# Side-chain requirements for a nanobody against a bacterial GIY-YIG domain protein

A site that mixes exposed backbone, hydrophobic side chains and charged groups poses a compound chemical problem: a binder must cover the nonpolar surface while replacing the hydrogen bonds that polar groups lose when water is displaced. The target here, a bacterial GIY-YIG domain-containing protein, presented such a site along a strand and its neighbouring helices.

Target sequence: MKYFVYVLKSLKNNDIYVGSTEDLENRIQLHNSGRVKSTKAYKLWRFLEAMEFSTRSEAVRHEKFLKTGQQKEILKKKYMAS

Starting nanobody (VHH): DVQLVESGGGLVQPGGSLRLSCAASGRISSSYYLGWFRQAPGKEREFIGAIRWSGTRAYYALSEKGRFTISRDNSKNTLYLQMNSLRPEDTAVYYCAAMRRISVLPSAVAYWGQGTLVTVSS

Backbone model:
């Protein structure tokens, strides 16, 4: 079983979203169809990066790490021109 | 060090198909993703998709519409890009890439091939 931690950028307000999923392509489509409550207001969302993990606990740990203010700021700078 | 050598580019008519190969050599760990980018004239390198070197499932850019398939041959250290229903806008230099994570940024790529030119023209 594969778990992904992924990073998206809103084309509406340039905000960074971090999430985790077992099905990357399907989850991104849910964000952009407005089926995800936390992200529907700022759709559309552009894929930036993903990292793969063997276990859910590893993925959740990495997701939490990327969601820290420091790491979100690093991501915002990294993808500023993207 | 990792070395990547692309081949299989050329001239193809619209609607045609082409398969690109990327021969990988050197110290390729199972944690790498190998994938494809392309660069059309006057444009930035654009991510197409990638596969974990030890894995079987490829991941594609959302803009890709199911015409391209990434695969690898476990026994030959080779990555493939099968391109179908080719259009003139697919004309680009196609690059093989090795990266530690899947990213749309060319700057996240650790190793590049030299590229192979694909021209789609009638």
């Amino acid at each position: 079983m594969k778990y992904f931690v992924y990073v998206l950028k809103s084309l509406k307000n340039n905000d960074i979203y971090v999430g985790s999923t077992e099905d990357l392509e399907n989850r991104i489509q849910l964000h952009n169809s407005g089926r995800v409550k936390s992200t529907k207001a700022y759709k559309l969302w552009r894929f930036l990066e993903a990292m793969e993990f063997s276990t859910r606990s590893e993925a959740v740990r990495h997701e939490k790490f990327l969601k820290t203010g420091q790491q979100k700021e690093i991501l915002k700078k990294k993808y500023m021109a993207s | 060090d990792v070395q990547l050598v692309e081949s299989g580019g050329g001239l193809v008519q619209p609607g045609g198909s082409l398969r690109l190969s990327c021969a990988a050599s050197g110290r390729i760990s199972s944690s790498y993703y190998l994938g494809w980018f392309r660069q059309a004239p006057g444009k930035e390198r654009e991510f197409i998709g990638a596969i974990r070197w030890s894995g079987t499932r490829a991941y594609y850019a959302l803009s890709e519409k199911g015409r391209f398939t990434i695969s690898r041959d476990n026994s030959k250290n080779t990555l493939y890009l099968q391109m179908n229903s080719l259009r003139p806008e697919d004309t680009a230099v196609y690059y093989c890439a090795a990266m530690r994570r899947i990213s749309v940024l060319p700057s996240a790529v650790a190793y590049w091939g030299q590229g192979t030119l694909v021209t789609v023209s009638s």

Residues were numbered sequentially along each chain, without an antibody numbering scheme. All structures and changes in binding were predicted by computation, and none was measured.

In the starting model, the binder's CDR3 loop formed backbone hydrogen bonds with target L48 and A50 and reached the helical residues K78 and Y79. CDR1 touched target E52, while CDR2 met that residue, F4 and the region around L24. Each round modified the best design so far.

## Round 1: A110V

The substitution A110V enlarged a CDR3 residue that had no persistent contact with the target. After this change, the binder was predicted to bind about as before. Valine likewise made no lasting contact, which probably explained the indifference, and the starting design was retained.

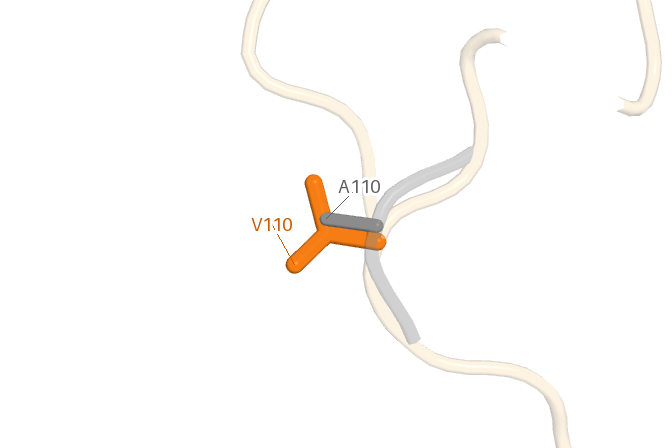
A110V, with the old side chain gray and the new one orange; target residues, blue in the close-ups, were too distant to be drawn here. These views use one predicted model apiece and draw its polar contacts as dashes; a bond that most other predictions lack is treated as absent in the text.

## Round 2: R100Y/R101Q/V104A

Among these CDR3 residues, R100 had no regular partner, R101 formed a salt bridge with target E49, and V104 lay against target F47 and L48. Modelling suggested poorer binding, and the variant was discarded. It could not be placed reliably on the target. Loss of the salt bridge or of hydrophobic contact may have contributed, but the effects were inseparable.

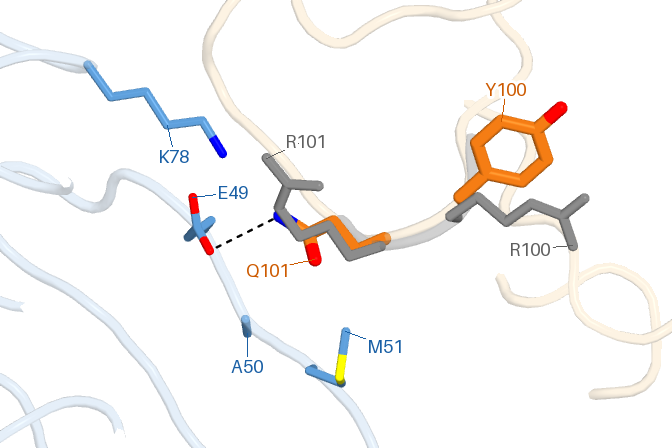
R101Q and R100Y with target E49, A50, M51 and K78.

## Round 3: R101Y

Binder R101 paired with target E49 but also sat near the like charge of target K78. With tyrosine in its place, predicted binding improved, and R101Y was carried forward. Y101 rested against target E49 and M51 and hydrogen-bonded to K78. A neutral ring with a hydroxyl probably suited this patch of mixed charge by adding packing and relieving repulsion.

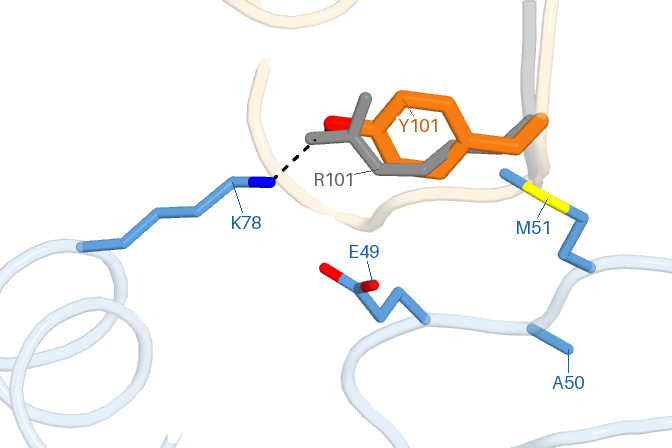
R101Y with target E49, A50, M51 and K78.

## Round 4: R57Y/Y101I/V104W

This round replaced R57, which formed salt bridges with target D23 and E25, the new Y101, and V104, which touched target F47, L48 and Y79. Afterwards, the binder was expected to bind far more loosely, and the set was rejected. No dependable complex emerged. Tryptophan may have been too bulky, although both salt bridges and the hydrogen bond to target K78 were also forfeited.

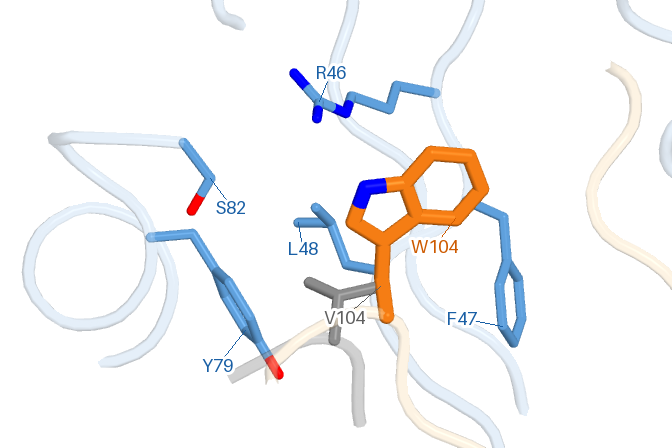
V104W with target R46, F47, L48, Y79 and S82.

## Round 5: L105P

Binder L105 lay against the target helix at K78 and Y79. Evaluation of L105P suggested much poorer binding, so leucine stayed. The variant's position on the target was uncertain. Proline has less reach than leucine and restricts the backbone, so it may have both removed packing and distorted CDR3.

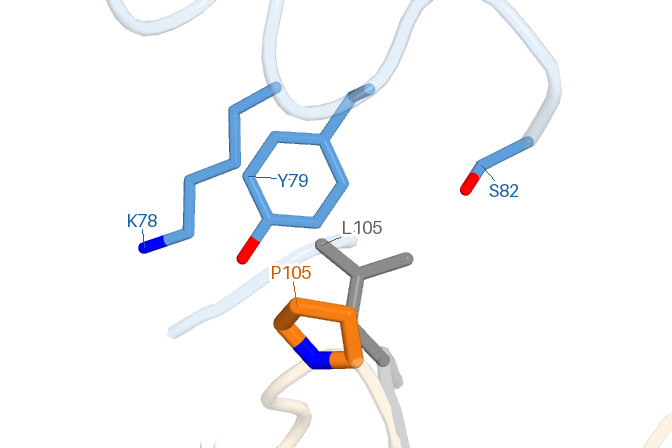
L105P, laid onto the earlier design's pose, with target K78, Y79 and S82.

## Round 6: S103F

S103F replaced a small CDR3 side chain that hydrogen-bonded to target Y79. Predicted binding was severely impaired, and serine was kept. Although no trustworthy bound structure was obtained, phenylalanine lacks the hydroxyl for that bond and probably needed more room than was available between the target's strand and helix.

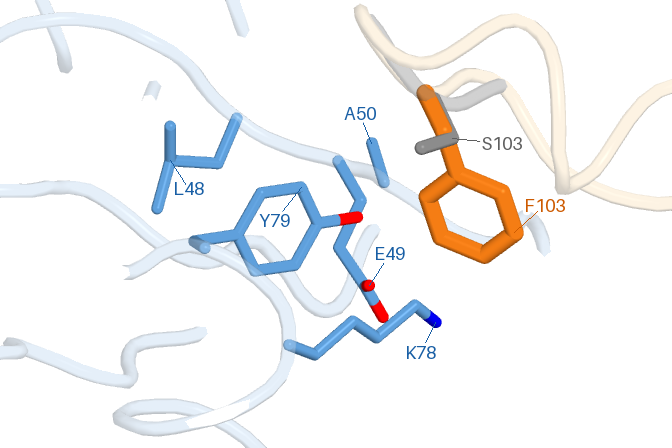
S103F, laid onto the earlier design's pose, with target L48, E49, A50, K78 and Y79.

## Round 7: Y33P

In CDR1, Y33 formed a hydrogen bond with target E52. After Y33P, the binder was predicted to bind more loosely, and the change was dropped. Proline made no sustained contact. Binder R52 gained packing against target F4, as did binder S103 against target E49, but these apparently did not compensate for the lost tyrosine or the constrained backbone.

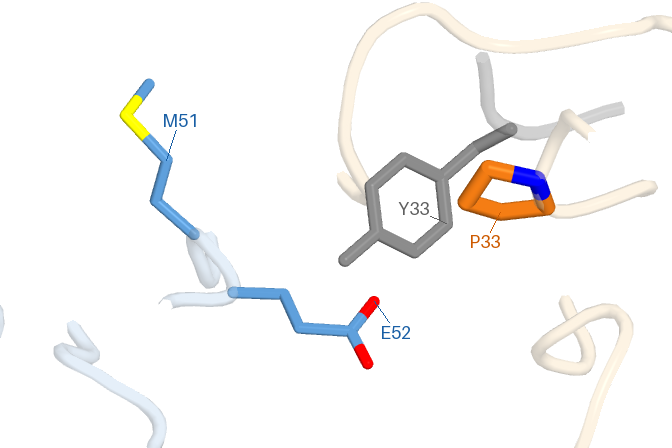
Y33P with target M51 and E52.

## Round 8: R52K/Y59A/Y101R

Binder R52 formed a salt bridge with target E52, Y59 covered target F4 and L24, and Y101 engaged target E49, M51 and K78. Calculations on the triple substitution suggested poorer binding, and it was not adopted. K52 touched target E52 without a salt bridge, A59 kept only target L24, and R101 recovered both its pairing with E49 and its proximity to K78. New contacts from binder F47 to target F47, and from binder Y60 to target E25, seemed insufficient to offset these changes.

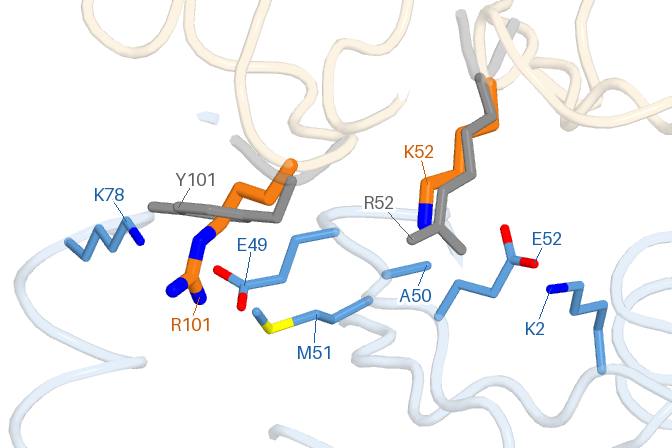
Y101R and R52K with target K2, E49, A50, M51, E52 and K78.

## Round 9: Y101G

Y101G removed the side chain that spanned target E49, M51 and K78. Computed binding was greatly impaired, and tyrosine remained. Glycine only grazed target A50. Because it also avoided arginine's charge repulsion, the result implied that tyrosine's own contacts mattered, although added loop flexibility could have played a part.

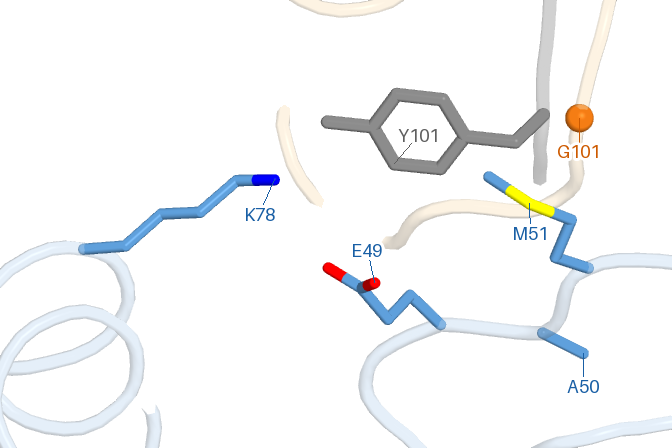
Y101G with target E49, A50, M51 and K78.

## Round 10: S103L

Leucine was next placed at binder S103, the hydrogen-bond partner of target Y79. Following this substitution, the binder was expected to bind much more weakly, and the variant was set aside. Its binding geometry was unresolved. As with phenylalanine, a larger nonpolar group probably crowded the position while sacrificing its polar interaction.

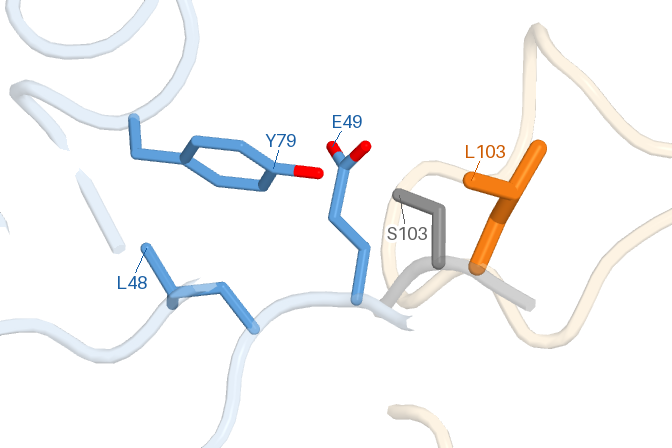
S103L with target L48, E49 and Y79.

## Round 11: S103T

S103T added a methyl group beside the hydroxyl that bonded to target Y79. Modelling suggested better binding, and this variant, now carrying R101Y/S103T, became the best design so far. Threonine preserved the bond, and binder I102 gained packing against target A50, although binder Y33 lost a hydrogen bond to target E52. Threonine's β-branching favors extended backbones and may have steadied CDR3 along the target strand.

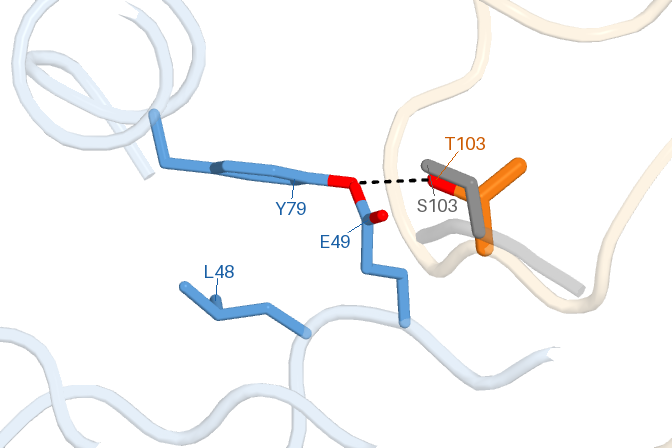
S103T with target L48, E49 and Y79.

## Round 12: A110V

A110V was repeated on the updated design, in which binder A110 still lacked a stable target partner. Predicted binding was essentially unchanged, and alanine was retained. Valine again formed no consistent contact, as expected of a position outside the interface.

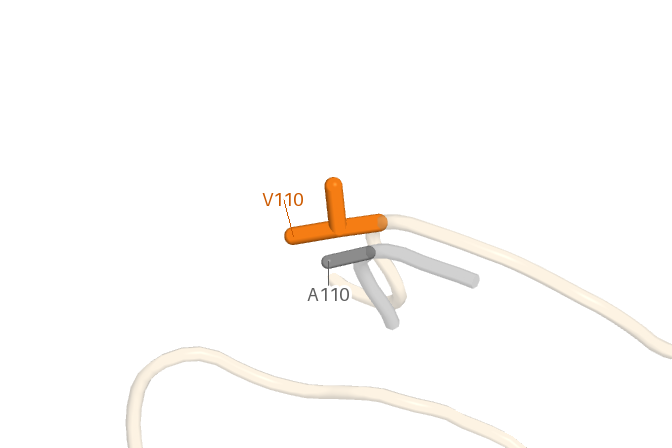
A110V, with no target residue near enough to be drawn.

## Round 13: V104Y

Binder V104 nestled against target F47 and L48 and shared a backbone hydrogen bond with L48. After V104Y, binding was predicted to be far looser, so valine stayed. The complex could not be modelled with confidence. A large aromatic ring probably could not fit while the two backbones remained paired.

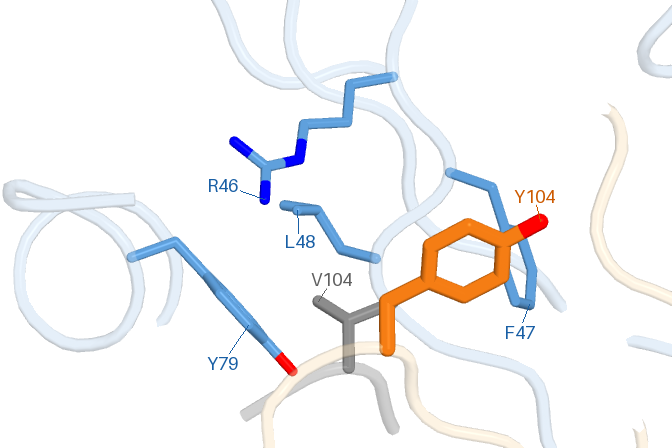
V104Y with target R46, F47, L48 and Y79.

## Round 14: R100V/T103Y/L105W

Before these substitutions, R100 only brushed target M51, T103 bonded to target Y79, and L105 leaned on target K78 and Y79. Assessment of the variant suggested much poorer binding, and it was rejected. No reliable arrangement was found. Bulk at binder position 103 was a plausible cause, given rounds 6 and 10, but the other two changes could not be excluded.

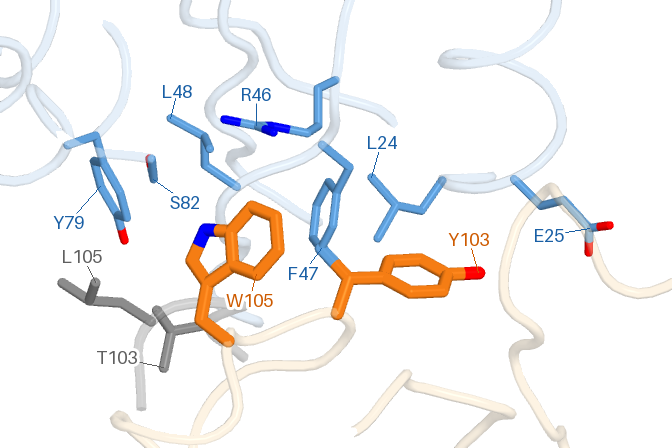
L105W and T103Y with target L24, E25, R46, F47, L48, Y79 and S82.

## Round 15: R57T/A58P/V104I

In CDR2, R57 formed a salt bridge with target D23 and A58 had no settled contact; in CDR3, V104 touched target F47 and L48. Predicted binding improved, and all three substitutions were carried forward. Neither T57 nor P58 engaged the target consistently, while I104 retained valine's packing partners and backbone bond. The contacts alone did not explain the gain. Isoleucine may have filled the space better, or proline may have stiffened CDR2, but neither was tested alone.

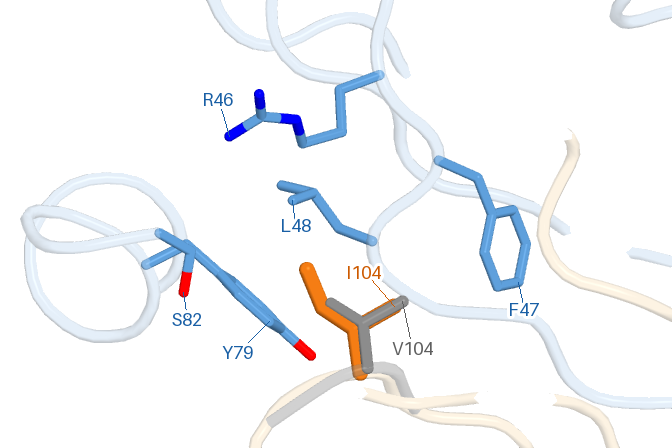
V104I with target R46, F47, L48, Y79 and S82.

## Round 16: R52N/Y59R/L105P

Binder R52 paired with target E52, Y59 now lay on target L24, I28 and F47, and L105 met target K78 and Y79. With all three replaced, the binder was expected to bind far more loosely, and the set was discarded. Its placement was indeterminate. L105P had been damaging alone and may have sufficed, while losing a salt bridge and bringing charge to a hydrophobic patch could have added to the cost.

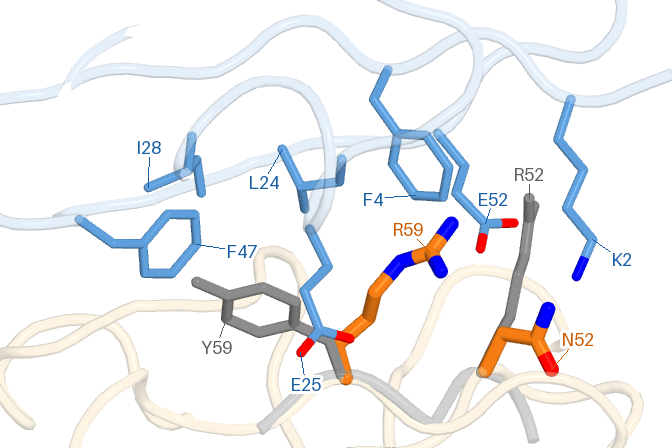
Y59R and R52N, laid onto the earlier design's pose, with target K2, F4, L24, E25, I28, F47 and E52.

## Round 17: Y33H/Y101M/I104V

Binder Y33 lay against target E52 and bonded to its backbone, Y101 engaged target E49, M51 and K78, and I104 covered target F47 and L48. Modelling these substitutions suggested much poorer binding, and none was kept. H33 scarcely reached E52, and M101 preserved the packing but lacked the bond to K78. V104 kept its contacts and added target Y79. Binder F47 and Y59 gained contact with target F47 and E25, respectively, while binder I102 lost its packing on target A50. The missing tyrosine hydrogen bonds offered a plausible, though unisolated, explanation.

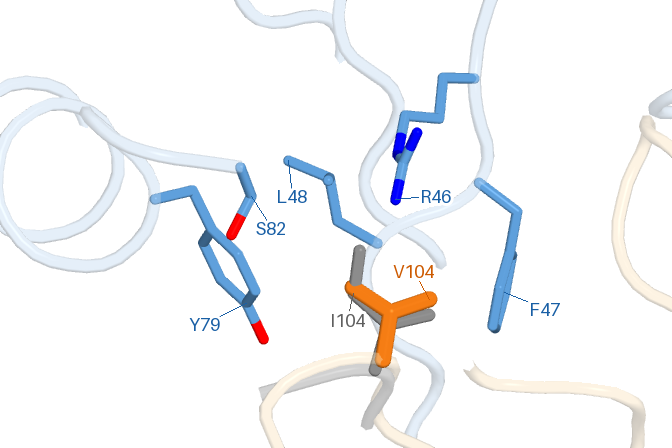
I104V with target R46, F47, L48, Y79 and S82.

## Round 18: Y101R/T103S/I104V

These substitutions restored the starting CDR3, replacing residues that hydrogen-bonded to target K78, Y79 and the L48 backbone, respectively. Predicted binding was strongly impaired, and the reversion was rejected. R101 regained its salt bridge with target E49, S103 and V104 maintained their hydrogen bonds, and V104 also touched target Y79. However, the tyrosine's interactions disappeared, as did the packing of binder I102 on target A50. The three CDR3 residues thus appeared important collectively.

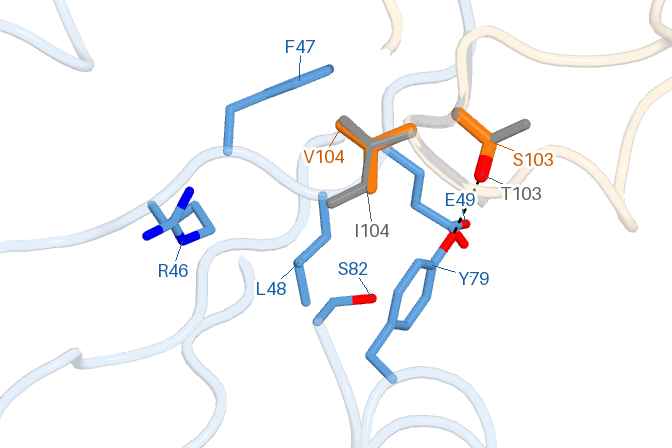
I104V and T103S with target R46, F47, L48, E49, Y79 and S82.

## The resulting design and the preferences of the site

The best design overall came from round 15 and carried R57T/A58P/R101Y/S103T/V104I. It was predicted to bind far better than the starting nanobody, and its interface was modelled with confidence.

Final sequence: DVQLVESGGGLVQPGGSLRLSCAASGRISSSYYLGWFRQAPGKEREFIGAIRWSGTTPYYALSEKGRFTISRDNSKNTLYLQMNSLRPEDTAVYYCAAMRYITILPSAVAYWGQGTLVTVSS

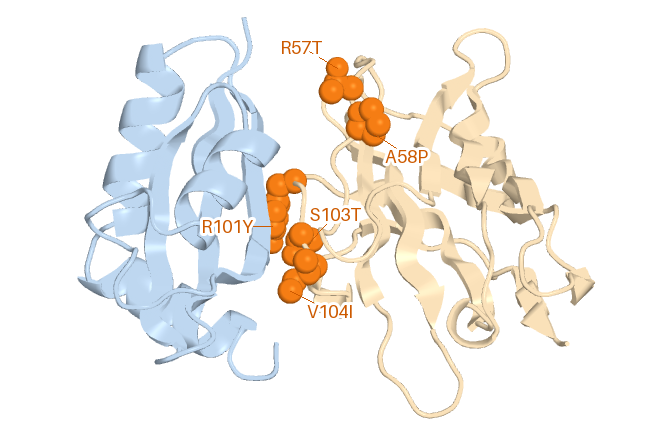
The final complex, with the target pale blue, the binder pale orange and the side chains that differ from the start as orange spheres.

The predictions favored an interface centred on binder positions 101 to 105, with I102 and I104 pairing with the backbone of target A50 and L48 and both covering target F47. Position 101 did best with tyrosine, which combined packing on target E49 and M51 with a hydrogen bond to K78. Position 103 favored a small hydroxyl-bearing residue facing target Y79, threonine above serine. Position 104 accommodated a branched aliphatic residue, although isoleucine's advantage over valine was never isolated, and leucine at 105 suited the target helix.

Around this core, the preferred designs retained binder Y33 and R52 against target E52, and binder Y59 against target L24, I28 and F47, though support for R52 and Y59 came only from combined substitutions. The salt bridge from binder R57 appeared dispensable, and valine at 110 made no evident difference. The predictions disfavored arginine or glycine at 101, bulky residues at 103, aromatic rings at 104, and proline at 33 or 105.